# Side-chain requirements of a nanobody designed against β-phosphoglucomutase

The target was a bacterial β-phosphoglucomutase: MTINKTGGETCRLRGVVFDLDGVLVVTDRYHYQAWKELADDLGLPFDSKINHQLRGVSREESLQRIYGSRPLPPPEEFKAQCDRKNERYKELIRQMDENDVLEGAAELLIQLRDAGVKSAVASSSKNAREVVERTGLHRYIDFVADGNSITRAKPDPQVFLVACEGIGCRPCECVGVEDAEAGVEAIRRAGMVAVGVGAQAKDADCWVQTVGDLSVDLLRRLVERLPENRKNC

The binder began as this nanobody: EVQLVESGGGLVQAGGSLRLSCAASGSISERLISRWYRQAPGKQRELVASILFNGSTGYVDSVKGRFTISRDNAENTLYLQMNSLKPEDTAVYYCWDLPLDPDAEDYWGQGTQVTVSS

Structure prediction before any mutation:
């Protein structure tokens, strides 16, 4: 008669999908400067508290939040203001180099490559490819899912799912790494293990102070523990 | 059956120190992730400190520099050394443990009260 008990299949680590800003690189100061210059020219308030609320948000949604309850300009002018911020940001990031890479990030990417584990970027930024190139991380990154690749922002899982497909991995074989609550939620909804980095991402399956605290061995063990009811295979 | 048992809580004057311990009963031999949480009256439980199986540690800003999480592998015991205690540290402190064995569930302790008087 019946033993109908099964162990679930154990997934193995095959990919890691990283948010870019605050996980692999520091771009916050360039975003801040570009928004601050635009806001000052428009007579809109802008400070570090407002900028903090823009993490993981599209350029268009960011400008809406900067306006707050104030009337938005007509759609054509709104787009021109977004374009103006973007052109300034693109100018500012031309000065980026390997010194903008977070401590331990390049080392982790090298360990992943040496272990045969694929790496991808999942970023809301439409400029993510240039940042990856300017910082030298393109040598280790197998795929970039960026703001040009998506129609729905975090906490929607879309950008992480696009990244997993881009590296040829099932979400249940992947770890997502994020520094923001909305990103952690997006990873979980994608059916991936969620790793949080830093103060704003403590509610993840695993939390670390800095990306340099991660290792291939840790990530493998986390994927092995992904609950069956969260797998997206 | 595994149980986590906290000890070392109590009443202490501001500026003082306490050392909390969390011992596993049963057969847990290795831990993948261990954490201390705390819950003040009327507040949600919050993360305090975390330690990974490779020894890497993390702390929330309000305790960084004052609290130290550590593990004694021989005794299978997690510690929280709390120095320069403030009245704001008053809470029930809980340990949490995620075993290395992927088939094992996570465990919570029952909590130990820490009260810091001014």
């Amino acid at each position: 008669m019946t033993i109908n008990k099964t162990g679930g299949e154990t997934c193995r680590l095959r990919g890691v999908v990283f948010d870019l800003d605050g996980v692999l690189v520091v771009t916050d100061r360039y975003h801040y400067q570009a928004w601050k210059e635009l806001a000052d020219d428009l007579g809109l308030p802008f400070d570090s508290k407002i900028n903090h609320q823009l993490r993981g948000v599209s350029r268009e949604e960011s400008l809406q939040r900067i306006y707050g309850s104030r009337p938005l300009p007509p759609p054509e002018e709104f787009k021109a203001q977004c374009d103006r911020k973007n052109e300034r940001y693109k100018e500012l990031i031309r000065q980026m180099d390997e010194n903008d890479v977070l401590e331990g990030a390049a080392e982790l990417l090298i360990q992943l490559r040496d272990a045969g584990v694929k790496s991808a970027v999942a970023s809301s930024s439409k400029n993510a490819r240039e940042v990856v190139e300017r910082t030298g991380l393109h040598r280790y990154i197998d795929f970039v899912a960026d703001g040009n690749s998506i129609t729905r922002a975090k906490p929607d899982p879309q950008v992480f799912l696009v990244a997993c497909e881009g590296i040829g991995c099932r979400p249940c074989e992947c770890v997502g790494v994020e520094d923001a609550e909305a990103g952690v939620e997006a990873i979980r909804r994608a059916g991936m293990v969620a790793v949080g980095v830093g103060a704003q991402a403590k509610d993840a399956d695993c939390w670390v102070q800095t990306v340099g605290d991660l290792s291939v061995d840790l990530l493998r063990r986390l994927v092995e523990r992904l609950p069956e009811n969260r797998k997206n295979c | 059956e595994v149980q986590l048992v906290e000890s070392g809580g109590g009443l202490v004057q501001a500026g003082g120190s306490l050392r909390l311990s969390c011992a596993a009963s049963g057969s847990i031999s290795e831990r993948l992730i261990s954490r201390w949480y705390r819950q003040a009256p009327g507040k949600q439980r919050e993360l305090v400190a975390s330690i990974l199986f490779n020894g890497s540690t993390g702390y929330v800003d309000s305790v960084k520099g004052r609290f130290t999480i550590s593990r004694d592998n021989a005794e299978n015991t997690l510690y929280l050394q709390m120095n320069s205690l403030k009245p704001e540290d008053t809470a029930v402190y809980y340990c949490w443990d995620l075993p290395l064995d992927p088939d094992a569930e996570d465990y919570w302790g029952q909590g130990t009260q820490v009260t810091v008087s001014s």

The site lay near the target's C-terminus, where a strand bearing Cys206 and Trp207 led through Gln209 to a helix bearing Leu218, Arg221 and Arg225. The nanobody's framework and its binding loops CDR1 and CDR2 covered the strand, while CDR3 lay against the helix. Residues are numbered sequentially along each chain, not by an antibody scheme. All structures, and all effects of substitutions on binding, were computed rather than measured.

## The strand and the adjoining helix

The first candidate, L52V/G58I, altered two CDR2 residues: Leu52, which rested on the target's Cys206, and Gly58, which grazed its Trp207 and Gln209. Predicted binding was essentially unchanged, and the starting sequence remained the working design. Val52 still met Cys206, but the nanobody adopted another pose, with Ile58 lightly touching target residues Lys202 to Asp205. Isoleucine may have been too large for the original arrangement.

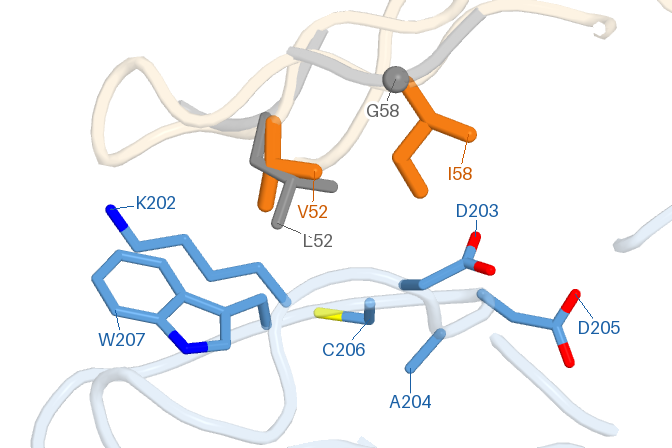
L52V/G58I near target residues Lys202 to Trp207, with the old binder laid onto the new pose, old side chains gray, new ones orange and target residues blue. Dashes in these pictures mark polar contacts in a single prediction; a bond that most other predictions lack is treated as absent in the text.

G58A/L100F changed the same glycine along with CDR3's Leu100, which lay against the target's Arg221. The pair was predicted to strengthen binding and was carried forward. Ala58 fitted against target residues Trp207, Val208 and Gln209, and Phe100 kept the Arg221 contact. Elsewhere, the binder's Leu52 reached the target's Leu218, while its Leu32 left Arg221. A methyl group filling a small gap and a ring covering arginine are both plausible benefits, but neither was tested alone.

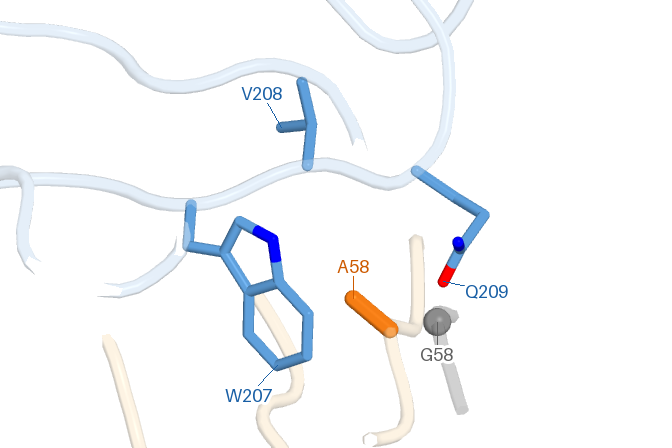
G58A beside the target's Trp207, Val208 and Gln209.

R35L/F53W replaced Arg35, hydrogen-bonded to the backbone of the target's Asp205, and Phe53, seated on its Leu218 and Arg221. The result was a large predicted loss. No reliable pose emerged, so contacts could not show which substitution was responsible.

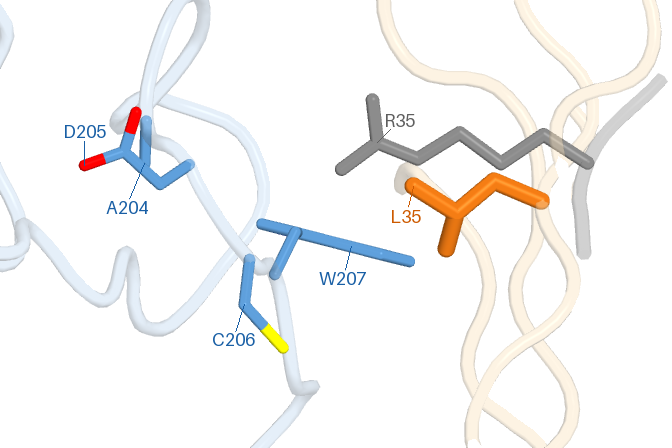
R35L with target residues Ala204 to Trp207.

In S56N/P102E, the original serine touched the target's Asp213 and the proline its Arg225. This candidate was predicted to bind far more weakly. In an altered pose, Asn56 met the target's Trp207, while Glu102 hydrogen-bonded through backbone to Arg221 and approached the target's Asp217. Repulsion between the acids, or loss of proline's rigidity, may have contributed.

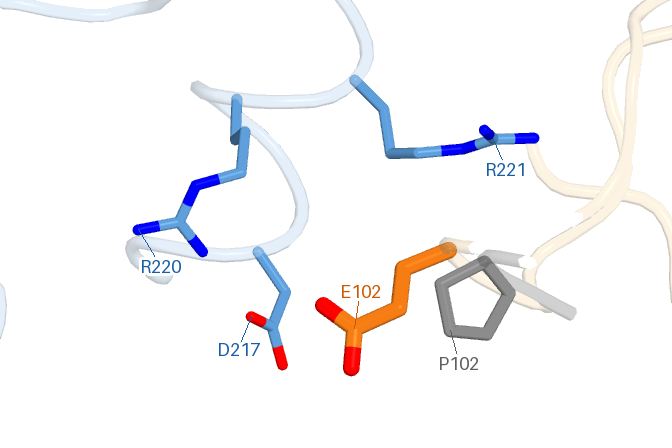
P102E near the target's Asp217, Arg220 and Arg221, with the old binder laid onto the new pose.

N54D changed a CDR2 asparagine that only brushed the target's Asp213. It was predicted to improve binding and entered the working design. Asp54 remained just as peripheral, although the binder's Leu32 regained contact with the target's Arg221. Local contacts did not explain why one acid near another should help, and the effect may have been indirect.

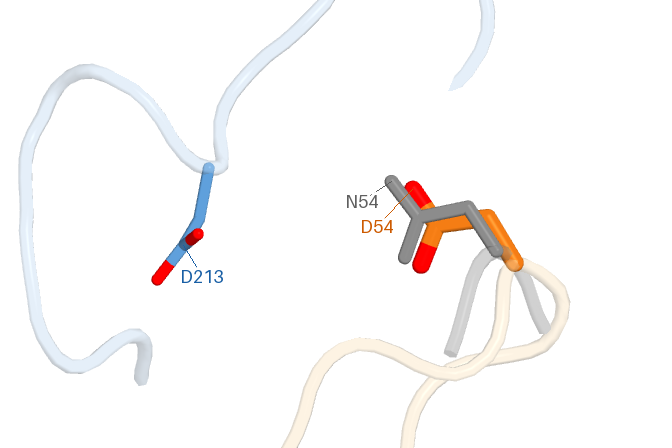
N54D beside the target's Asp213.

L32G/F53L involved two residues facing the target's helix, Leu32 on Arg221 and Arg225, and Phe53 on Leu218 and Arg221. The substitutions were predicted to impair binding severely, and the nanobody could not be placed with confidence. Both removed nonpolar surface, which probably left the helix less well covered.

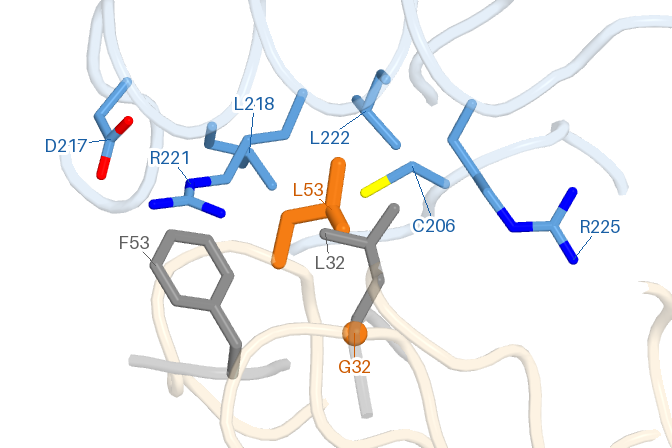
L32G/F53L laid onto the earlier pose, near the target's Leu218, Arg221, Leu222 and Arg225.

## The CDR2 face and the CDR3 tip

A58N/D103E altered Ala58, nestled against target residues Trp207 to Gln209, and Asp103, which skimmed the target's Asn4 and Thr6. Much weaker binding was predicted, with no dependable pose. Asparagine's polar amide may have suited the alanine's niche poorly, though its effect was not isolated.

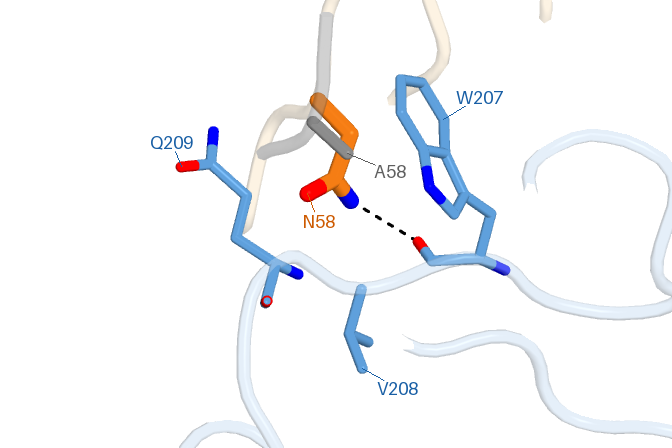
A58N with the target's Trp207, Val208 and Gln209.

Y59L/P102Y replaced Tyr59, joined to the target's Gln209 by a backbone hydrogen bond, and Pro102, resting on its Arg225. The pair was predicted to be very harmful. The nanobody shifted, leaving Leu59 without a consistent partner, while Tyr102 lay against the target's Asp217 and Arg221, with a backbone hydrogen bond to the latter. These new contacts apparently could not compensate for the lost arrangement.

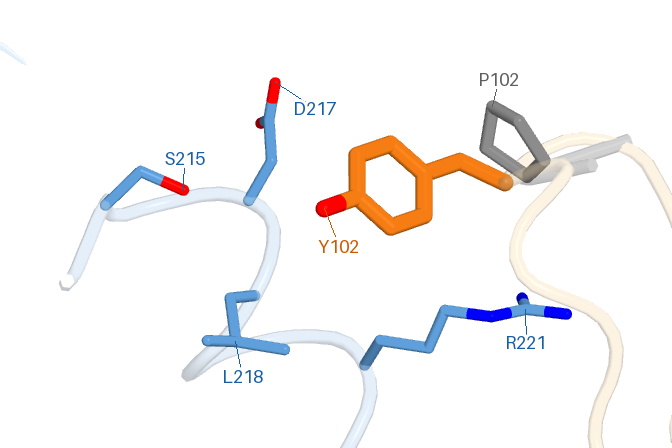
P102Y near the target's Asp217, Leu218 and Arg221, with the old binder superposed on the new pose.

R35N/D103Q revisited Arg35, bonded to the target's Asp205 backbone, and Asp103, at the fringe of its N-terminus. It was predicted to be harmless but offered no clear gain and was not retained. Asn35 made no persistent contact, and Gln103 leaned on the target's Lys5. The arginine's hydrogen bond thus seemed dispensable here, casting suspicion on F53W in the earlier pair, although leucine at position 35 could also have been at fault.

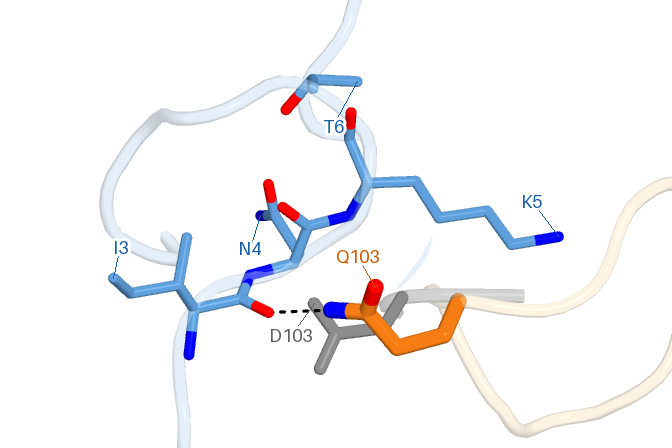
D103Q beside target residues Ile3 to Thr6.

T57Y/D103W put aromatic rings in place of Thr57 and Asp103, which lightly touched the target's Gln209 and N-terminus, respectively. A large predicted loss followed. The pose changed, and neither ring engaged the target steadily, so the added bulk seemingly found no surface to cover.

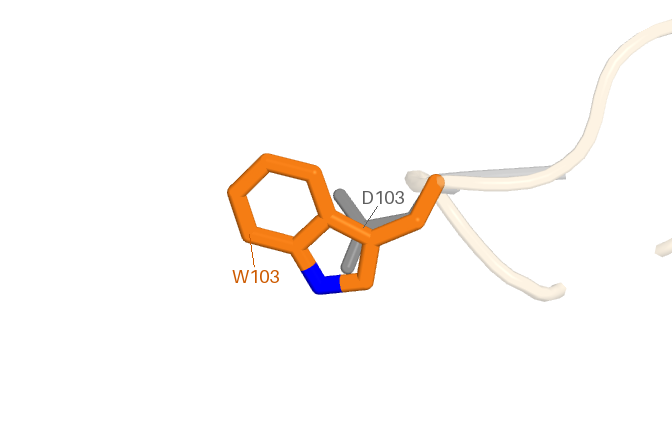
D103W with the old binder laid onto the new pose and no target residue near enough to draw.

L32Y/D103W combined the same peripheral substitution with replacement of Leu32, which lay on the target's Arg221 and Arg225. It was predicted to weaken binding greatly and gave no trustworthy pose. Tyrosine might have crowded the helix, but the tryptophan shared with the preceding candidate was an equally possible cause.

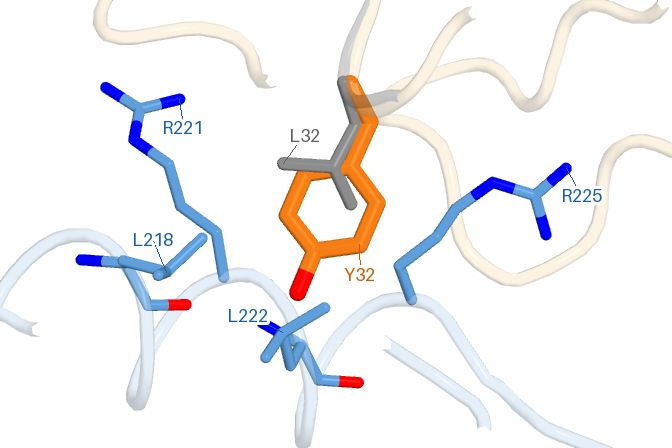
L32Y laid onto the earlier pose, among the target's Leu218, Arg221, Leu222 and Arg225.

F53Y/P102L changed Phe53, on the target's Leu218 and Arg221, and Pro102, on its Arg225. This candidate was predicted to bind much more weakly. In a rearranged complex, Tyr53 hydrogen-bonded to the target's Trp207 backbone, while Leu102 touched its Asp217 and made a backbone hydrogen bond with Arg221. Either a hydroxyl at a nonpolar contact or a looser CDR3 could have disfavored the earlier pose.

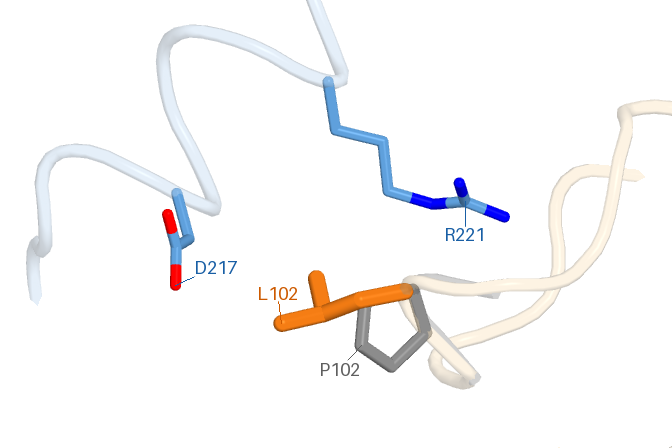
P102L near the target's Asp217 and Arg221, with the old binder superposed on the new pose.

A58H altered only the alanine facing target residues Trp207 to Gln209. It was predicted to impair binding sharply. His58 hydrogen-bonded to the target's Asp203 in a different pose, suggesting that the ring did not fit where the methyl group had.

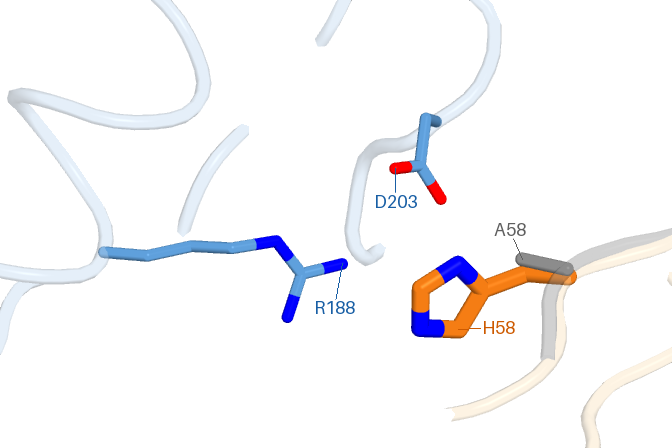
A58H near the target's Arg188 and Asp203, with the old binder laid onto the new pose.

A58W placed tryptophan against the same three target residues. The predicted loss was again large, and no pose was convincing. The original arrangement probably had room for little more than alanine; isoleucine had been tolerated, but alongside L52V and in another pose.

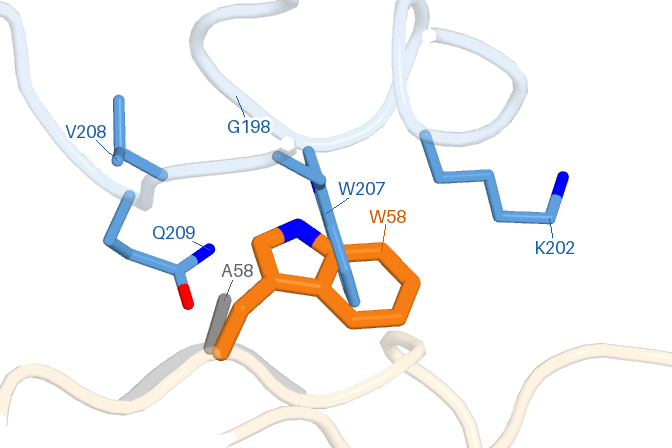
A58W laid onto the earlier pose, near the target's Lys202 and Trp207 to Gln209.

## The surroundings of target residues Arg225 and Asp213

E105M replaced a CDR3 glutamate in marginal contact with the target's Arg225. The substitution was predicted to be neutral and was not kept. Met105 was equally marginal, suggesting that neither side chain contributed much.

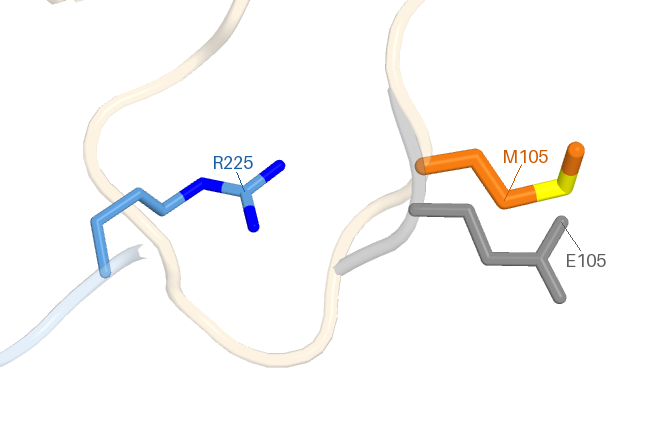
E105M beside the target's Arg225.

S56K/E105G changed that glutamate together with Ser56, which touched the target's Asp213. The candidate was predicted to bind more tightly and became the working design. Lys56 stayed against Asp213, and Gly105 formed a backbone hydrogen bond with Arg225. Lysine may have complemented the acid's charge, although no salt bridge was modelled, and glycine may have let the backbone turn toward the arginine. Their contributions were not separated.

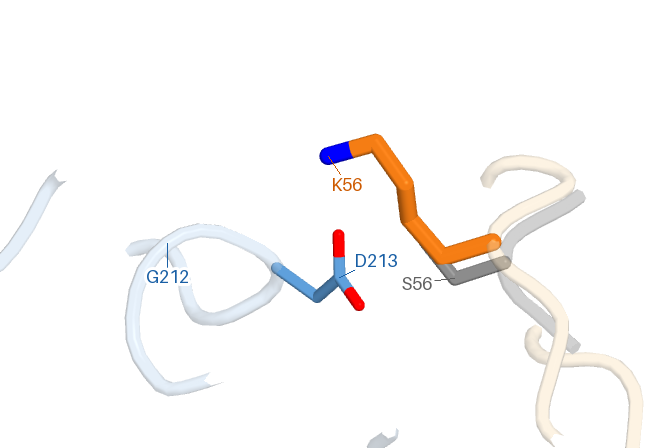
S56K beside the target's Gly212 and Asp213.

P99R/P102E replaced both CDR3 prolines, which engaged the target's Arg225 through a backbone hydrogen bond and through packing, respectively. It was predicted to weaken binding and was set aside. Arg99 only grazed the target's Pro227, and Glu102 had no stable partner. The binder's Phe100 and Ala104 gained contacts with Arg225 and Pro227, respectively, but its Leu32 and Leu98 lost Arg225, and its Leu47 left the target's Lys202. The prolines had probably helped hold the loop around the arginine.

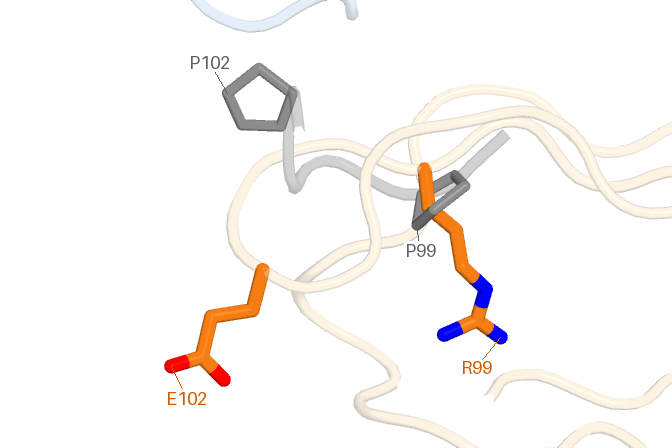
P99R/P102E with the old binder laid onto the new pose and no target residue close enough to draw.

## The interface as a whole

The best design carried N54D/S56K/G58A/L100F/E105G: EVQLVESGGGLVQAGGSLRLSCAASGSISERLISRWYRQAPGKQRELVASILFDGKTAYVDSVKGRFTISRDNAENTLYLQMNSLKPEDTAVYYCWDLPFDPDAGDYWGQGTQVTVSS

It was predicted to bind far more tightly than the starting nanobody, and its interface was modelled with confidence.

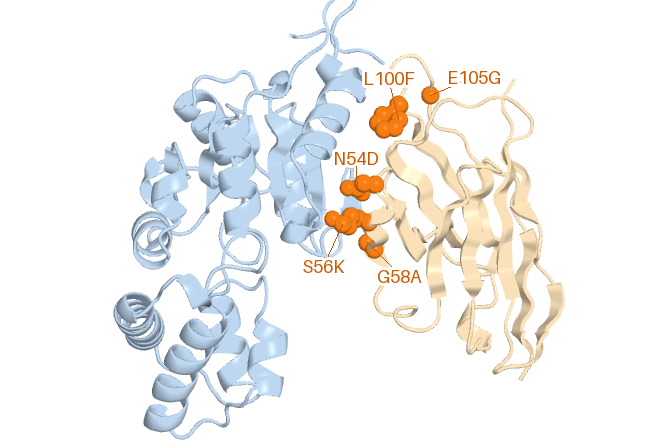
The final complex, with the target pale blue, the binder pale orange and side chains that differ from the start as orange spheres.

Along the target's strand, the predictions favored a close fit of small or nonpolar side chains. Binder residues Ile33 and Leu52 covered Cys206, Leu47, Ser50 and Ala58 surrounded Trp207, and Tyr59 made a backbone hydrogen bond with Gln209. On the target's helix, they favored hydrophobic cover for Leu218 and Arg221, supplied by the binder's Leu32, Phe53 and Phe100. The target's Arg225 was held by a proline-containing CDR3, with packing from Leu98 and Pro102 and backbone hydrogen bonds from Pro99, Asp101, Ala104 and Gly105. Near the target's Asp213, aspartate was preferred at binder position 54, as was lysine at 56 when paired with Gly105.

The predictions argued most directly against large rings at position 58. Paired substitutions also cautioned against replacing Leu32, Phe53 or Pro102, and against tryptophan at 103. Overall, they favored refining the existing fit, since no candidate that moved the nanobody to another pose brought a predicted gain.